# Mutating a minibinder against an Entotheonella protein

The target was a pyridoxamine 5'-phosphate oxidase N-terminal domain-containing protein from Entotheonella.

Target sequence: MAGQTLANDAIQRFLSSKSVAVLATVQPSGAPLATPMWFVHDEQSLIMISEAHLQKVKNFRRDPRACVAVEGEVDGGIAGVIVQGQIRFLNTETERAPYIDALHAKYHGALASRWGGRAMPSDRVMFCLEANRVNAWGLD

Starting minibinder: MKVVLFRSKQLNAYVVLYPDKNGKAQFSKFKKEGDHYIVKSPKGEKYKVKNFKEAYKKAKELIK

Predicted structure:
Amino acid sequence: MAGQTLANDAIQRFLSSKSVAVLATVQPSGAPLATPMWFVHDEQSLIMISEAHLQKVKNFRRDPRACVAVEGEVDGGIAGVIVQGQIRFLNTETERAPYIDALHAKYHGALASRWGGRAMPSDRVMFCLEANRVNAWGLD
Amino acid sequence: MKVVLFRSKQLNAYVVLYPDKNGKAQFSKFKKEGDHYIVKSPKGEKYKVKNFKEAYKKAKELIK
């Protein structure tokens, strides 16, 4: 299996057609918590939004280590990408705005339905998982 | 460079999006047509390339 950077073309292509990433965070006890997330990605990170009060957000405010797994199928075979790294919050409207546009373009109004409009509600946070280590399999 | 890539089912194309901090995102698109790809710039200019790798490379160049 190829250990690659997130910028690898095969990894970028695989992620481009996937709707859900499973985000794992570290709880105070050290136990994992894994939850499904909508996302967009660039060549360095996956960008996600969560309600600010949820346990995953409490987890990565305290301990920014996180992992994303994305699974799927390529030519009938099992495929996947794992991204390990750290969470960074996108704290300004200027930084968030273009990713809000990207999320709306990717999810075709489903996000607007959840939010009651295009603006991210004030009880949400946007964050990215900055890739430190990437592994992939089945992308042939 | 912080380029976003996703496949749009509605557009039947890959969308390459540069988050423009001046407000409106710039994007290009590419899709497979027969044995090649067509890449379309934000202004609508079209380019023919051979494969996914070259299409994605061209699409990124067009939004810089």

All structures and binding outcomes here are predictions from modeled interfaces, not measurements.

## Trial 1

Changing binder Val4 to Pro, Tyr37 to Phe and Lys60 to Gln brought a large predicted loss, and the starting sequence remained the working design. No reliable complex emerged. Val4, in the first strand, had rested on target Val40 and Tyr99, while helical Lys60 had formed a salt bridge with target Glu43. Proline disrupts strands and glutamine lacks charge, so either could have contributed.

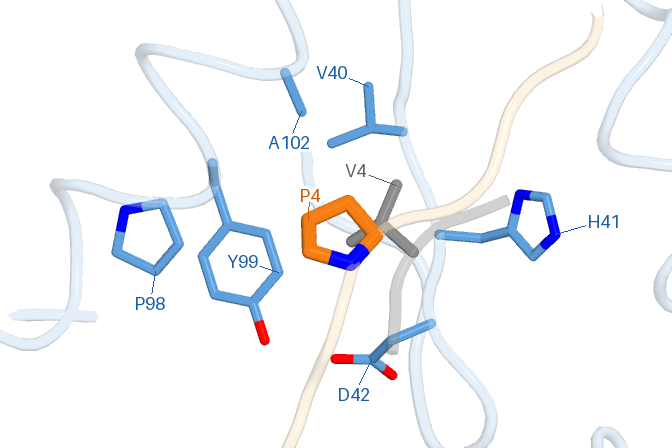
Val4 to Pro near target Val40 and Tyr99, with the old side chain gray, the new one orange and target residues blue. The close-ups each come from a single predicted structure, whose polar contacts are dashed; a bond that most other predictions lack is treated as absent in the text.

## Trial 2

Lys2 to Arg with Pro19 to His gave a predicted gain and became the working design. In the opening loop, lysine had merely sat near the like-charged target Arg88. Arginine, whose guanidinium offers more hydrogen bonds, added salt bridges to target Asp42 and Glu130 and hydrogen bonds to Gln44 and Ser45. In the second strand, His19 kept proline's contact with target Pro98, reached Ala97 and hydrogen-bonded to Asp101. Either mutation may have helped.

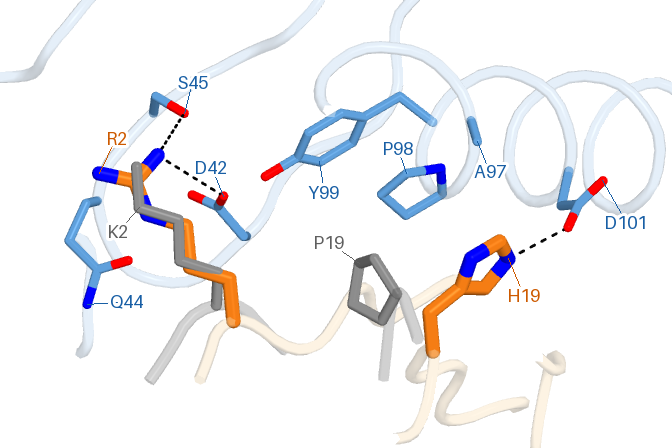
Lys2 to Arg and Pro19 to His, with target Asp42, Gln44, Ser45, Pro98 and Asp101.

## Trial 3

Arg7 to Phe left predicted binding about level and was not kept. This first-strand position still hydrogen-bonded to target Ser16, backbone to backbone, an interaction open to either residue. The ring's added contact with target Ser17 apparently counted for little.

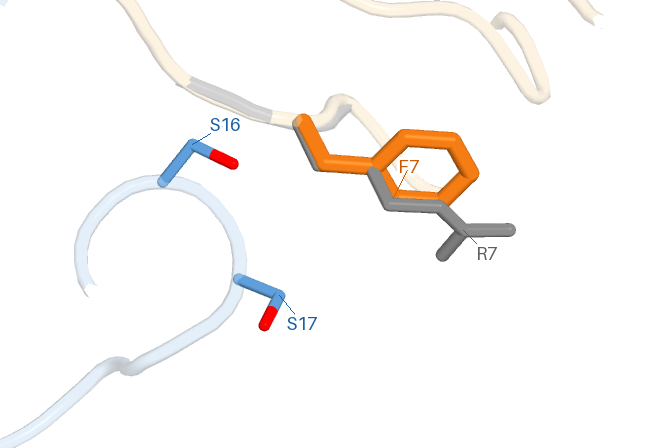
Arg7 to Phe beside target Ser16 and Ser17.

## Trial 4

Arg2 to Lys, Phe52 to Leu and Lys60 to Ile produced a large predicted loss and were discarded. The model found no dependable placement for the binder. The mutations removed arginine's polar network, the helix's aromatic ring against target Arg13 and the charge paired with target Glu43, and their effects could not be separated.

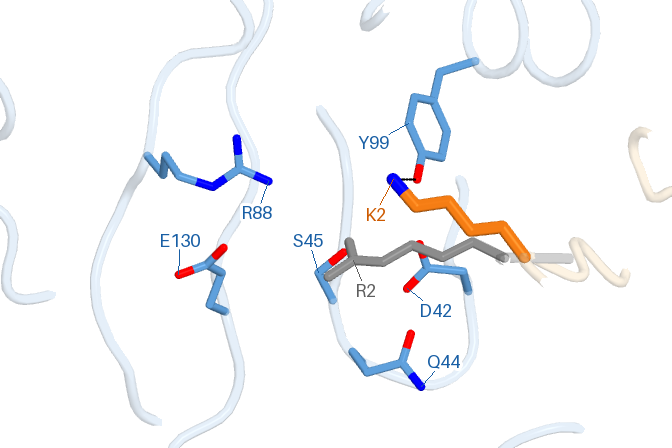
Arg2 to Lys near target Asp42, Gln44, Ser45 and Glu130.

## Trial 5

Val4 to Ile, Phe6 to Asn and Arg7 to Leu, all in the first strand, led to a predicted loss and were dropped. Ile4 traded target Val40 for Pro98, and Leu7 preserved the backbone bond to target Ser16. Asn6 hydrogen-bonded to the backbone of target Ala102 but lost phenylalanine's contact with Ala105. A small amide may be a poor cover for this partly nonpolar patch of target helix.

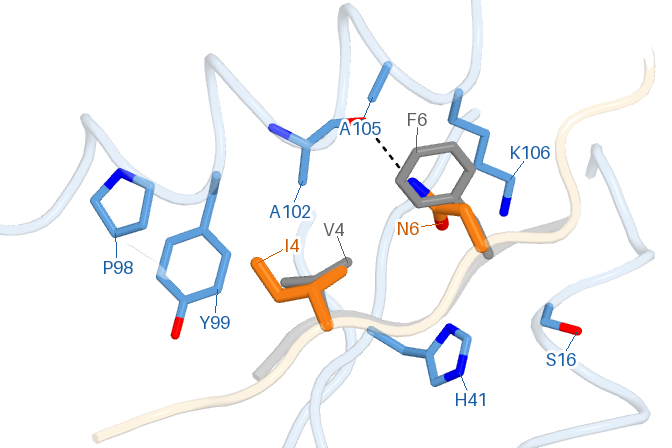
Val4 to Ile and Phe6 to Asn, with target Pro98, Tyr99, Ala102, Ala105 and Lys106.

## Trial 6

Val3 to Pro made no appreciable predicted difference, so valine stayed. Both residues only grazed target His41, Asp42 and Glu43 from the opening loop. Binder Met1 picked up contacts with target Pro98 and Tyr99, without evident benefit.

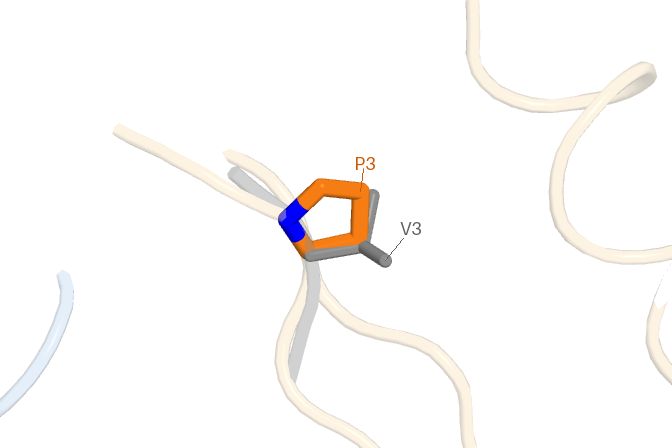
Val3 to Pro, with no target residue close enough to draw.

## Trial 7

Arg7 to Phe, Gln10 to Lys and Phe52 to Trp yielded a predicted gain, and all entered the working design. Phe7 behaved as in Trial 3, and loop position 10 hardly met target His108 before or after. The larger ring of Trp52 retained target Arg13 and extended to Asp9, although binder Arg2 and Tyr56 lost some packing. Tryptophan was the likeliest contributor, but it was not tested alone.

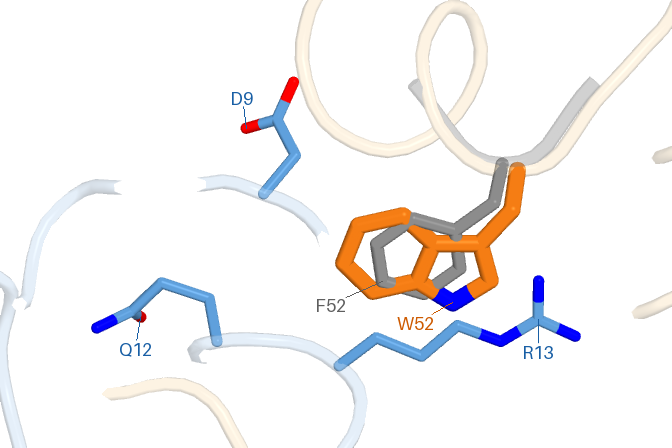
Phe52 to Trp against target Asp9, Gln12 and Arg13.

## Trial 8

Predicted binding held steady after Val4 to Ile and Phe7 to Tyr, and neither was adopted. Ile4 again exchanged target Val40 for Pro98, while Tyr7 reproduced phenylalanine's contacts with target Ser16 and Ser17. This tolerance suggested that Ile4 was not the main liability in Trial 5.

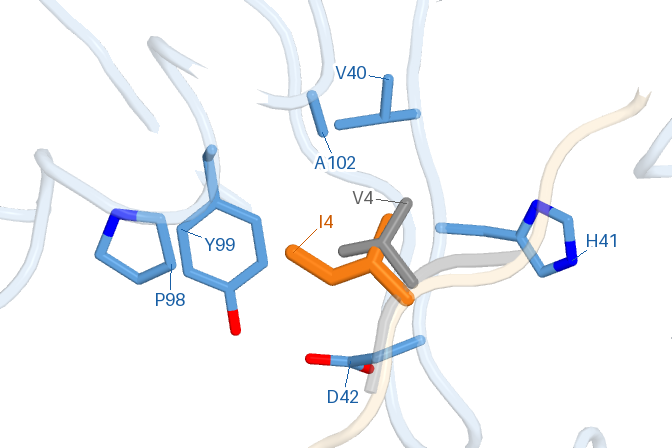
Val4 to Ile among target Val40, Pro98, Tyr99 and Ala102.

## Trial 9

A predicted loss followed Phe6 to Ile and Trp52 to Tyr, leaving the working design unchanged. Ile6 kept target Ala105 and Lys106 and added Ala102, but the smaller Tyr52 no longer reached target Asp9. Binder Leu5 also lost its hydrogen bond to target His41, and binder Val4 its contact with Val40, suggesting that the first strand sat less well.

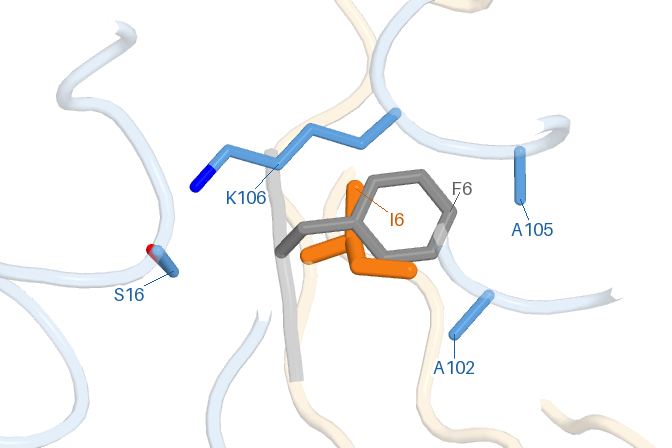
Phe6 to Ile beside target Ala102, Ala105 and Lys106.

## Trial 10

Ala25 to Pro was neutral in the prediction and was set aside. This third-strand position only brushed target Asp101 with either side chain, so little was at stake at the interface.

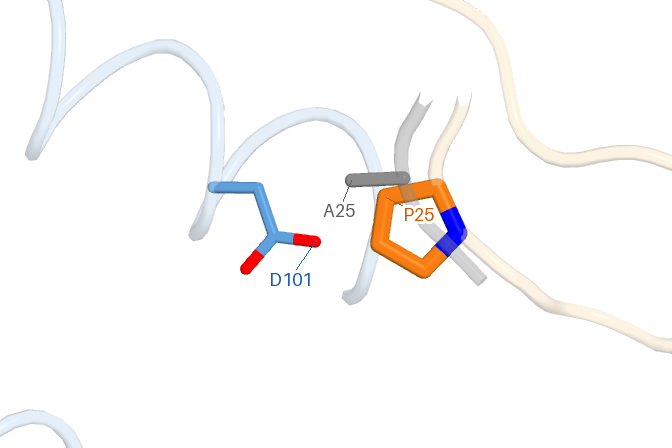
Ala25 to Pro near target Asp101.

## Trial 11

Phe7 to Pro, Tyr14 to His and Lys60 to Glu caused a large predicted loss and were rejected. No trustworthy complex was obtained, so any explanation is tentative. Proline lacks the amide hydrogen that the backbone bond to target Ser16 might have required. Histidine shrank the second-strand ring covering that serine, and Glu60 put a negative charge where lysine had paired with target Glu43.

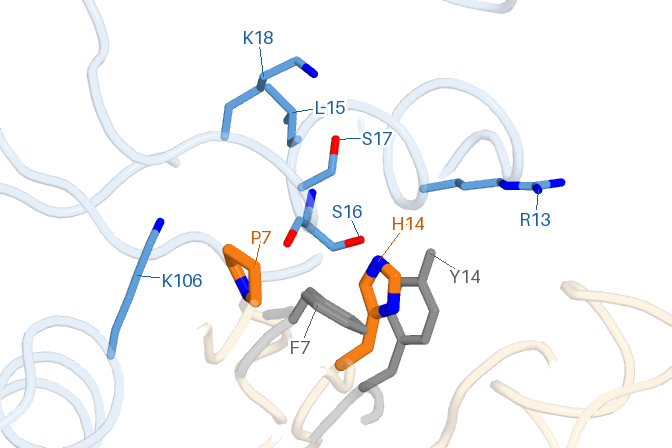
Phe7 to Pro and Tyr14 to His near target Arg13, Ser16 and Ser17.

## Trial 12

With Val3 to Tyr, Phe6 to Trp and Tyr14 to Lys, the design showed a predicted loss and was not retained. Tyr3 stayed peripheral, Trp6 added contact with target Ala102, and Lys14 replaced aromatic packing on target Ser16 with a hydrogen bond. The contacts offered no clear cause, though an exposed hydrogen bond competes with water and may not repay the loss of a ring.

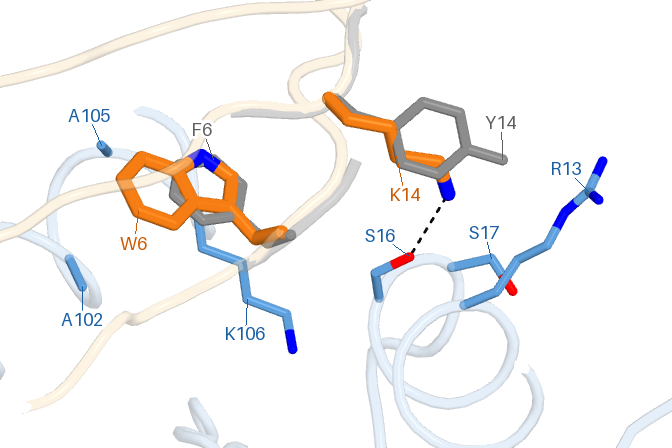
Phe6 to Trp and Tyr14 to Lys, with target Ser16, Ala102, Ala105 and Lys106.

## Trial 13

Ile63 to Val delivered a predicted gain and joined the working design. Neither residue, near the end of the binder's helix, made lasting contact with the target, so the effect was presumably indirect. Binder Arg2 recovered packing on target Asp42 and a hydrogen bond to Ser45, and binder Leu17 met target Asp101, while binder Val4 left target Val40.

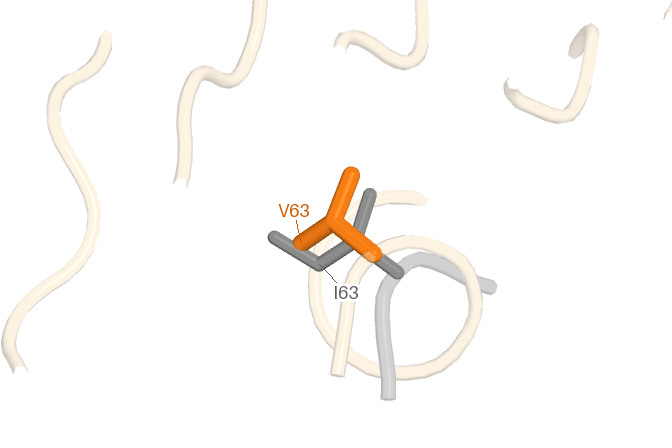
Ile63 to Val, with no target residue within drawing range.

## Trial 14

Phe27 to Glu produced neither a predicted gain nor a loss, and phenylalanine remained. This third-strand position had no persistent target contact in either form, which may explain why so drastic a change in chemistry was tolerated.

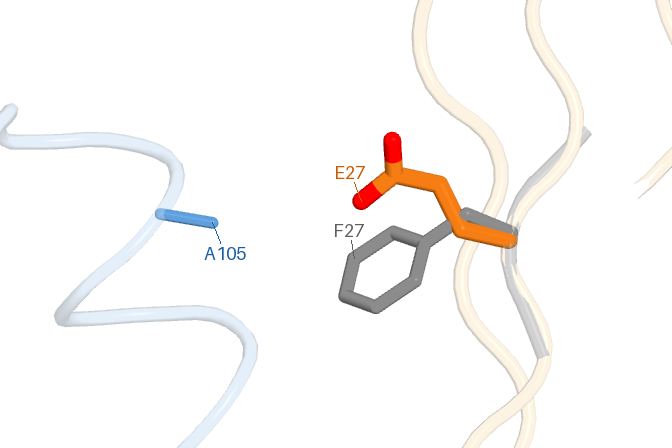
Phe27 to Glu near target Ala105.

## Trial 15

Arg2 to Lys, His19 to Leu and Tyr56 to Phe resulted in a predicted loss and were abandoned. Lys2 gave up target Asp42, Gln44 and Ser45 while staying near the positive Arg88. Leu19 retained only target Pro98, losing the hydrogen bond to Asp101. On the helix, Phe56 lay against target Gln12 but lacked the hydroxyl that had bonded to Gln12 and Glu43. Every mutation removed polar interactions, so all were plausible causes.

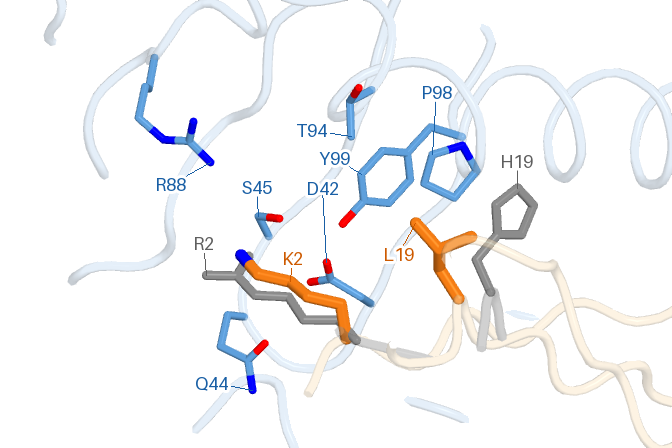
Arg2 to Lys and His19 to Leu, with target Asp42, Gln44, Ser45, Arg88 and Pro98.

## Trial 16

Arg2 to Phe and Leu17 to Ala also registered a predicted loss, and the working design stood. Phe2 still lay against target Asp42 and Gln44 but could supply neither salt bridge nor side-chain hydrogen bonds. In the second strand, the short Ala17 lost leucine's contact with target Asp101. Escaping the like charge of target Arg88 apparently did not compensate.

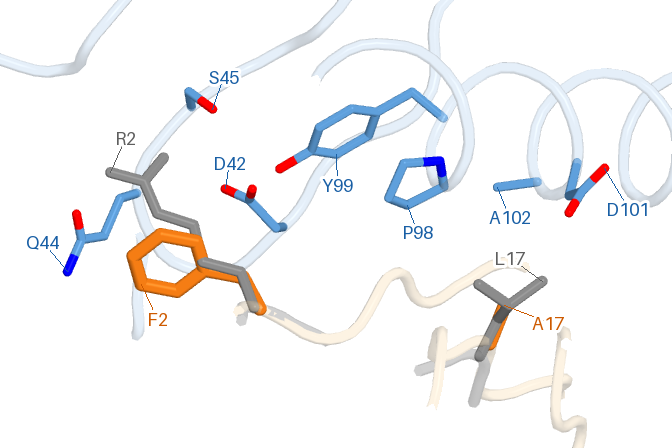
Arg2 to Phe and Leu17 to Ala, with target Asp42, Gln44, Asp101 and Ala102.

## Trial 17

The helix mutations Tyr56 to Phe and Lys60 to Tyr gave a predicted loss and were not carried forward. Phe56 again forfeited the hydrogen bonds to target Gln12 and Glu43. Tyr60 touched and hydrogen-bonded to Glu43, but without lysine's salt bridge. This target glutamate seemed to prefer a hydroxyl and a positive charge together.

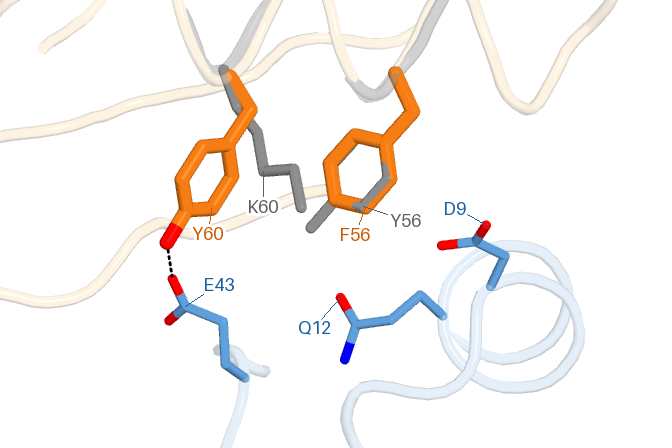
Tyr56 to Phe and Lys60 to Tyr facing target Asp9, Gln12 and Glu43.

## Trial 18

Val3 to Pro with His19 to Tyr left the prediction essentially unchanged and was not adopted. Pro3 remained at the margin. Tyr19 preserved histidine's contacts with target Ala97 and Pro98 and its hydrogen bond to Asp101, suggesting that either polar ring suited this site.

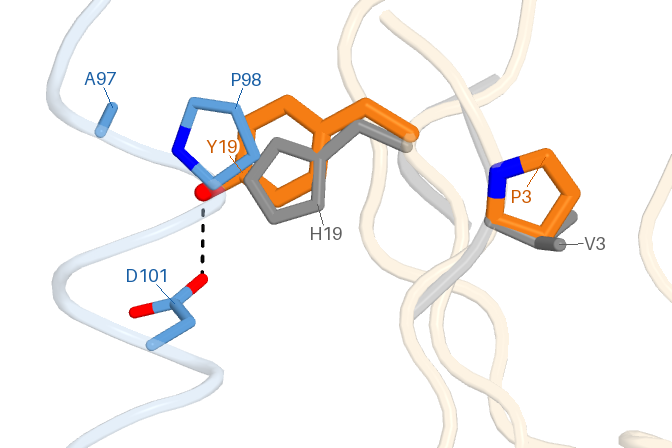
His19 to Tyr and Val3 to Pro, with target Ala97, Pro98 and Asp101.

## The final design

The best design came from Trial 13, with a confidently modeled interface and a large predicted gain over the start. It carried Lys2 to Arg, Arg7 to Phe, Gln10 to Lys, Pro19 to His, Phe52 to Trp and Ile63 to Val.

Final sequence: MRVVLFFSKKLNAYVVLYHDKNGKAQFSKFKKEGDHYIVKSPKGEKYKVKNWKEAYKKAKELVK

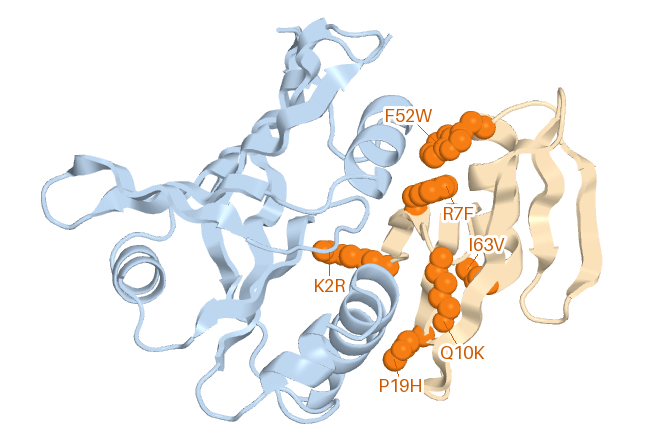
The final complex, with the target pale blue, the binder pale orange and side chains differing from the start as orange spheres.

## What the target wants

The predictions favor a first strand anchored by backbone hydrogen bonds from binder positions 5 and 7 to target His41 and Ser16. They favor a branched hydrophobic residue at position 4 against target Tyr99 and Ala102, and phenylalanine at 6 against target Ala105 and Lys106. Preferred packing partners elsewhere are binder Tyr14 on target Ser16, binder Leu17 on target Asp101 and binder Trp52 across target Asp9 and Arg13.

Around these, the predictions favor polar partners for the target's acidic residues: arginine at binder position 2 for Asp42, histidine or tyrosine at 19 for Asp101, and tyrosine at 56 with lysine at 60 for Glu43. Binder positions 3, 25 and 27 appear permissive, and valine is preferred to isoleucine at 63.

The changes to avoid are proline at binder positions 4 or 7, replacement of Phe6 or Tyr14, and removal of those polar partners, especially Lys60. These cautions rest on mutations made in combination, so each single assignment remains an inference.